The starting design was a 91-residue helical minibinder directed against an AsnC family transcriptional regulator from Pseudomonadota.

Target sequence: MDNIDKRIIRELQKDGRIQNNELAKRIGLSPSPCLRRVRNLEESGIISQYVAVIDQTRVGLKLSMFARVWLTAQDAETIKLFIDAMRQLEEVVECYIMLGESDALLRVVVADLDDYRRFQSTHLTRKNGIQNVKTDVPSEIVKQTFSLPI

Starting design: SEEEAAREFIRAMSELLREELGSEARAEQLEALEEPVAEVVRRGDKSFSKVFAIFYVLNPEVPLDAMEEAFKGLKYEAEYQAIIDEIRRQQ

This is the structural model for those sequences.
């Protein structure tokens, strides 16, 4: 990946729907070599997907909650049980296995606090390998981006 | 020590990912974790057996037999083998 590819990626991170002719103009390429570079980035997996980014409050999902999770046991079977369960839950938009004090960190998106309480009582349970949960509520989302510092 | 076992484990698994599975990117990601993992184990925030279990679950394409072979002759082979034996008992 060279400096021209990096510039292409920076433009695409600002506008994934940018037309190839306009992208080429901004990069200083003719359209054909620009398109080839974009295709190569896609085929290589450097560009992994294109998605719309949604404002969650405008679709009624008013809360973003962080849950710190401690598992019931420190073995592979328990970790796998937890991971498989979290992968099935649409409300869980991020799940990290932590190399730290907690065993996992979740970001859970719900419409309101009652929905979160039901989600927690239903799914963040010992049946799914969870011993303890501590929920942190962001008071403000100061920055949230999918852009990488390339 | 558990810290030393964790470091040796990370290096052995990184080499296994690179050589046996052809995954240079995953090997490099794992190498980047050596110091953070050593710190977590040294602080007592996670035991080495927990670190082993996390890595095992997150890399399902790595067979236990391949891990066992990669650990032969290493300083902490006995500790790794004990964890592998427990995983096999649960299967």
């Amino acid at each position: 990946m060279d400096n021209i590819d990096k510039r292409i990626i920076r433009e695409l991170q600002k506008d994934g729907r940018i037309q190839n002719n306009e992208l080429a103009k901004r990069i200083g390429l003719s359209p054909s070599p620009c398109l080839r570079r974009v295709r190569n980035l896609e085929e290589s997996g450097i560009i992994s997907q294109y998605v719309a980014v949604i404002d969650q409050t405008r679709v009624g999902l008013k809360l973003s909650m962080f849950a710190r999770v401690w598992l019931t046991a420190q073995d592979a079977e328990t970790i796998k049980l937890f991971i498989d369960a979290m992968r099935q839950l649409e409300e869980v938009v991020e799940c990290y296995i932590m190399l730290g004090e907690s065993d996992a960190l979740l970001r859970v998106v719900v419409a309101d606090l009652d929905d979160y309480r039901r989600f927690q009582s239903t799914h963040l349970t010992r049946k799914n390998g969870i011993q303890n949960v501590k929920t942190d509520v962001p008071s403000e989302i100061v920055k949230q981006t999918f852009s990488l510092p390339i | 020590s558990e810290e030393e076992a964790a470091r040796e484990f990370i290096r052995a698994m990184s080499e296994l990912l690179r050589e046996e599975l052809g995954s240079e990117a995953r090997a490099e990601q794992l190498e980047a974790l050596e110091e953070p993992v050593a710190e977590v184990v040294r602080r007592g925030d996670k035991s080495f057996s927990k670190v082993f279990a996390i890595f095992y679950v997150l890399n399902p394409e790595v067979p236990l037999d391949a891990m066992e072979e990669a650990f032969k002759g290493l300083k902490y082979e006995a500790e790794y083998q004990a964890i592998i034996d427990e995983i096999r008992r649960q299967q």

All structures and mutational effects described here were computed, and none was measured experimentally.

Helix 3 of the binder supplied most of the interface, with K50, A53, I54, Y56 and V57 lying across target Q74, D75, A76, I79, K80 and I97. In the preceding binder loop, K46 hydrogen-bonded to the backbone of target G100 and S102, and S47 to target Q74. Both K46 and K50 formed salt bridges with target D103, while V40 in binder helix 2 rested against target L99.

## Design 1: K46L

The loop mutation K46L was predicted to be damaging. Lysine had tied the binder to target D103 and the backbone of G100 and S102, whereas the leucine variant could not be placed reliably on the target. Leucine has neither a charge nor a side-chain hydrogen-bond donor, so the mutation probably removed a polar anchor. The starting sequence remained the working design.

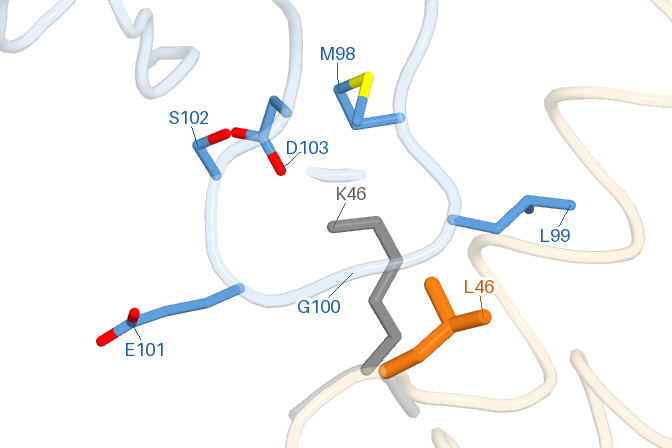
Binder K46L beside target residues M98 to D103, with the old side chain in gray, the new one in orange and the target in blue. These views use one predicted model apiece and draw its polar contacts as dashes; the description keeps to bonds found in a majority of the models.

## Design 2: Y56Q

Y56Q, in helix 3, gave a poorer predicted binder and was not kept. The tyrosine had covered target A76, and with glutamine no dependable binding mode emerged. A broad aromatic ring may shield that small nonpolar residue better than a flexible amide can.

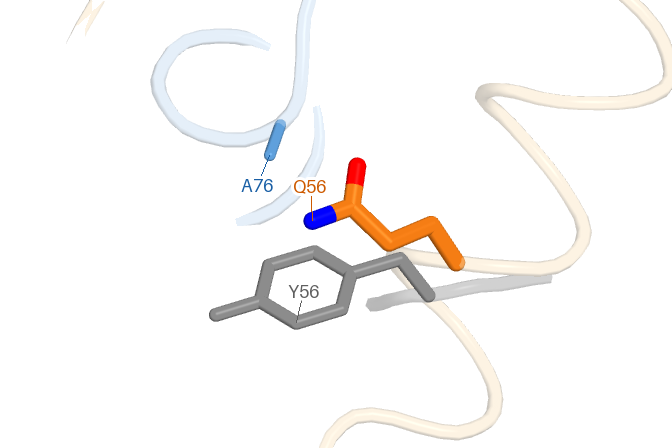
Binder Y56Q with target A76.

## Design 3: A53N

A53N, also in helix 3, was predicted to strengthen binding and was carried into the working design. Alanine had contacted only target D75. Asparagine preserved that contact, reached A76 and hydrogen-bonded to the backbone of Q74. Its short amide appeared well matched to the accessible main chain of this target loop.

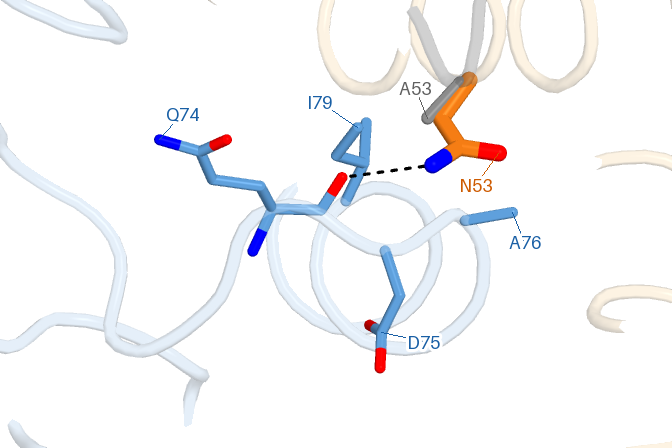
Binder A53N with target Q74, D75, A76 and I79.

## Design 4: N53Y

At the same position, N53Y was predicted to weaken binding, so asparagine was retained. Tyrosine lay against target Q74, D75 and A76 but lacked the hydrogen bond to the Q74 backbone. The added ring surface apparently did not compensate for a well-placed polar interaction.

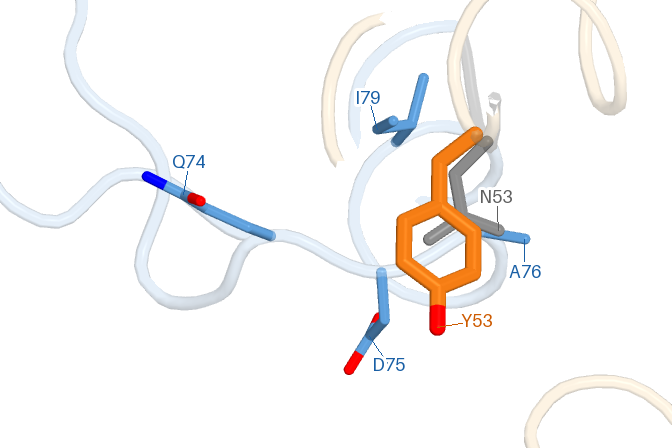
Binder N53Y alongside target Q74, D75, A76 and I79.

## Design 5: S49Q

The helix 3 mutation S49Q was predicted to be tolerated, with no clear benefit, and was not adopted. Serine had only grazed target Q74, and glutamine made fuller contact. Elsewhere, binder L33 met target L99, binder K46 hydrogen-bonded to the target M98 backbone, and binder K50 exchanged packing against target I79 for D103. These additional contacts did not amount to a net gain.

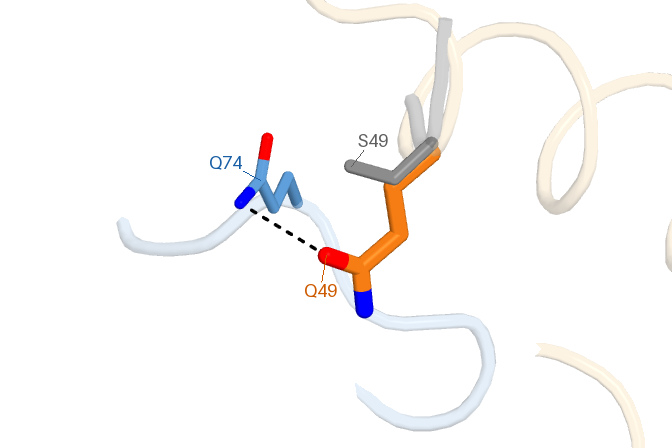
Binder S49Q with target Q74.

## Design 6: I87F

I87F, in helix 5, produced a much poorer predicted binder and was discarded. Isoleucine had made only marginal contact with target A76, yet the phenylalanine variant yielded no convincing complex. The larger ring may have crowded the interface edge or disturbed the binder's own packing.

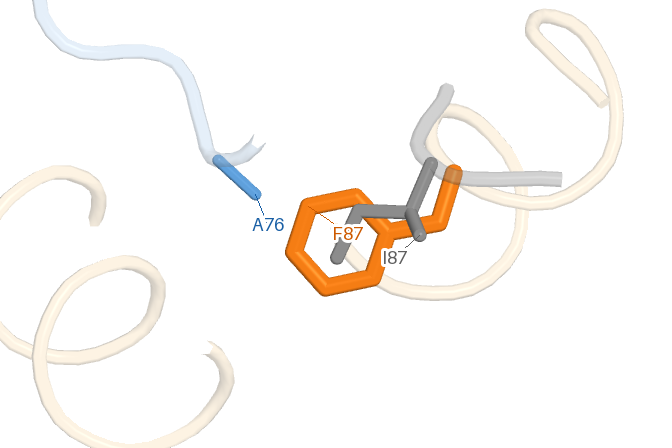
Binder I87F with target A76.

## Design 7: N53H

N53H was predicted to be severely damaging, and the working design kept N53. Asparagine had engaged the target Q74 backbone along with D75 and A76, but with histidine the binder's placement became uncertain. As with tyrosine, a rigid ring may have been unable to reproduce the amide's hydrogen-bond geometry. Size alone did not explain the result, since the larger tyrosine did less harm.

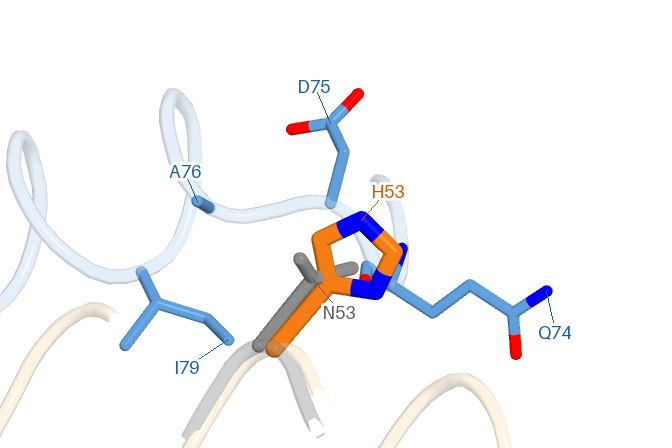
Binder N53H near target Q74, D75, A76 and I79.

## Design 8: K50F

K50F, in helix 3, was predicted to be advantageous and joined A53N in the working design. Lysine had contacted target Q74 and I79 and paired with D103. Phenylalanine gave up the salt bridge, kept Q74 and I79, and extended to I97 and L99. Binder L58 also gained contact with target I83, while binder S47 lost its hydrogen bond to Q74. The largely hydrophobic surroundings probably suited an aromatic ring well enough to outweigh the polar losses.

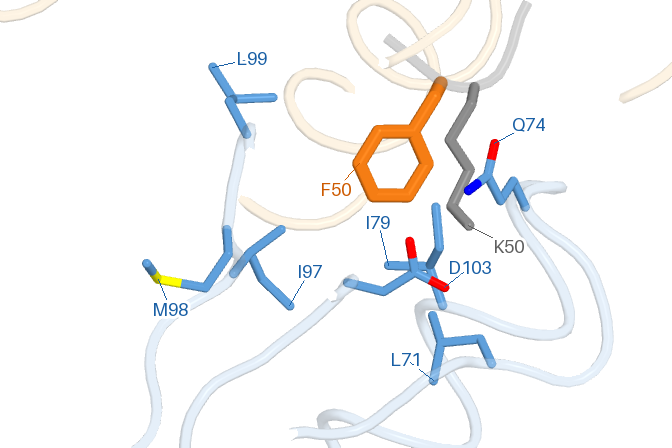
Binder K50F among target L71, Q74, I79, I97, M98, L99 and D103.

## Design 9: D45L

Predicted binding was essentially unchanged by the loop mutation D45L, which was not carried forward. Aspartate and leucine both merely brushed target G100, suggesting that a hydrophobic side chain had little to bury against here. Binder F50 lost contact with target L99 at no evident cost.

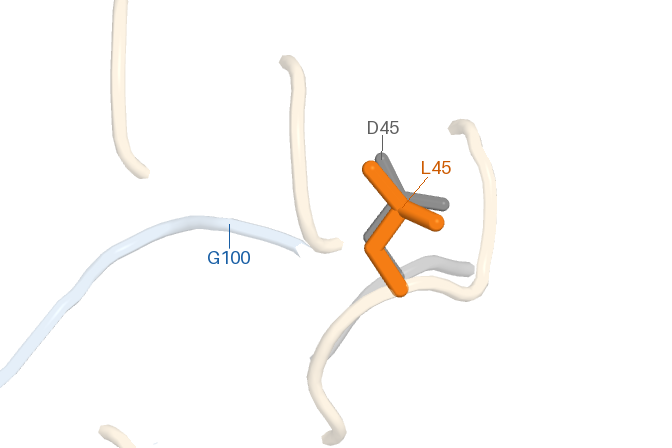
Binder D45L with target G100.

## Design 10: V57Q

V57Q, in helix 3, was predicted to weaken binding greatly and was rejected. Valine had fitted against A76, I79 and K80 of the target helix. Glutamine still contacted I79 and K80 and hydrogen-bonded to the A76 backbone. However, binder Y56 lost contact with A76, binder Q90 lost a hydrogen bond to target D75, and binder V37 replaced F50 against target L99. A longer polar side chain probably disrupted a close nonpolar fit, at a cost the new hydrogen bond could not repay.

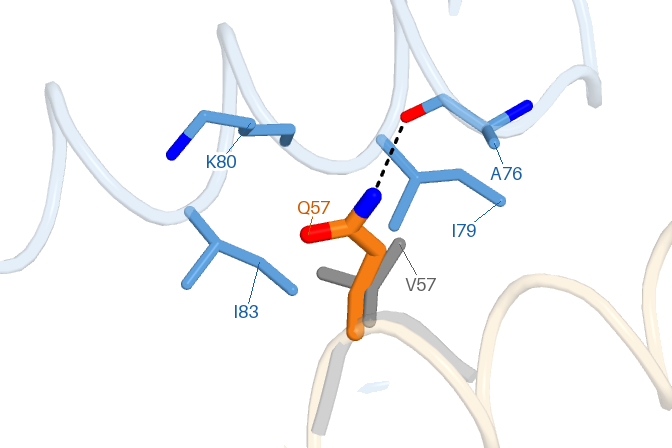
Binder V57Q with target A76, I79, K80 and I83.

## Design 11: I54Y

With I54Y in helix 3, the design was a poorer predicted binder, so isoleucine stayed. I54 had spanned target I79 and I97, whereas tyrosine contacted only I97. Binder V37 again took the place of F50 against target L99. A branched aliphatic side chain seemed to fit the target isoleucines better than a long, flat phenol.

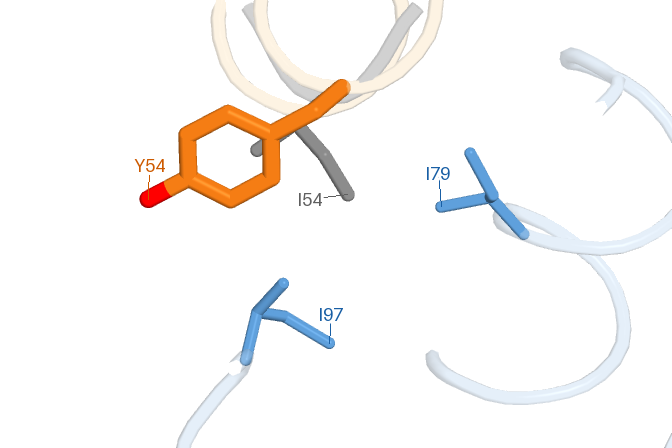
Binder I54Y with target I79 and I97.

## Design 12: I87A

The helix 5 truncation I87A was predicted to be damaging and was not retained. The slight contact with target A76 disappeared, as did that between binder F50 and target L99. The latter had also been lost harmlessly with D45L, so the contacts explained little. Isoleucine may instead have supported the binder's fold.

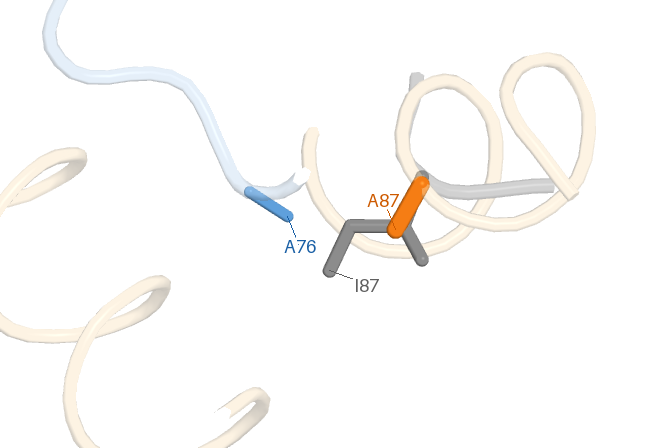
Binder I87A near target A76.

## Design 13: I87G

Removing the side chain altogether, in I87G, gave a far poorer predicted binder and left the working design unchanged. Glycine made no persistent contact with the target. In addition, binder F50 separated from target I97, and binder Q90 no longer hydrogen-bonded to target D75. Glycine tends to destabilize helices, and the three substitutions at this position together suggested that isoleucine's size and shape helped to seat helix 5.

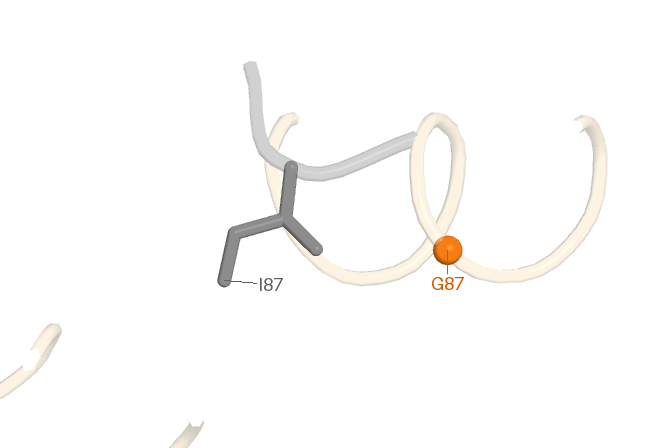
Binder I87G, with the previous binder superimposed on the new pose.

## Design 14: V40S

V40S, in helix 2, yielded a better predicted binder and became part of the working design. Valine had simply leaned on target L99, while serine maintained contact and added a hydrogen bond to its backbone. Binder V37 replaced F50 against L99, and binder D45 settled against target G100. The small hydroxyl side chain plausibly allowed a closer approach to this loop while satisfying its main chain.

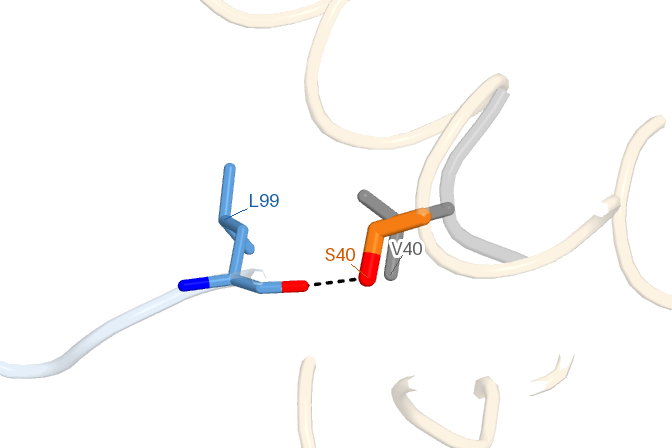
Binder V40S with target L99.

## Design 15: E79Q

E79Q, in binder helix 5, was predicted to be neutral and was not incorporated. Neither glutamate nor glutamine engaged the target consistently, which probably explained why removing the charge mattered little.

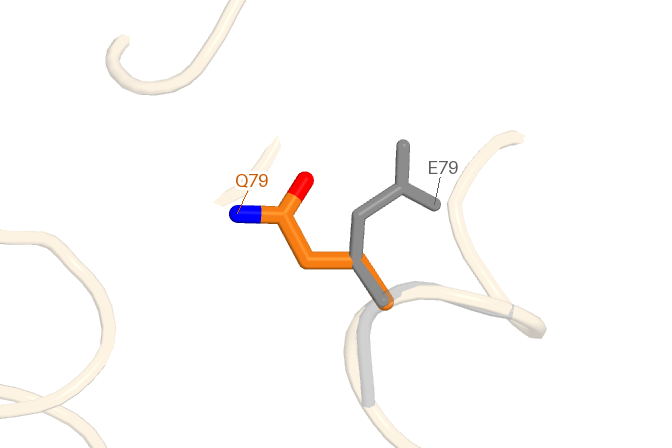
The old and new side chains of binder mutation E79Q.

## Final design and interface preferences

The best design combined V40S, K50F and A53N. It was a far better predicted binder than the starting design, and its interface was modelled with confidence.

Final design: SEEEAAREFIRAMSELLREELGSEARAEQLEALEEPVAESVRRGDKSFSFVFNIFYVLNPEVPLDAMEEAFKGLKYEAEYQAIIDEIRRQQ

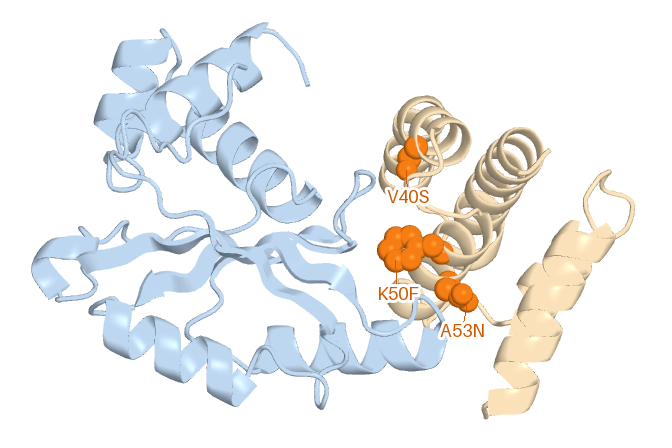
The final complex, with the target in pale blue, the binder in pale orange and the side chains introduced by V40S/K50F/A53N as orange spheres.

The predictions favored a hydrophobic face on binder helix 3, set against target A76, I79, I83 and I97. This comprised aromatic residues at positions 50 and 56 and branched aliphatic ones at 54 and 57, with further contact from L58. Around it, they favored polar side chains able to reach the backbone of the target loops: serine at 40 for L99, asparagine at 53 for Q74, and lysine at 46 for G100 and S102, where it also paired with D103. Isoleucine was preferred at binder position 87 despite its minimal target contact, whereas the mutations tried at 45, 49 and 79 made little difference. The changes to avoid in the binder, according to the predictions, were a nonpolar replacement for K46, rings at 53 or 54, glutamine at 56 or 57, and either a bulky ring or a truncation at 87.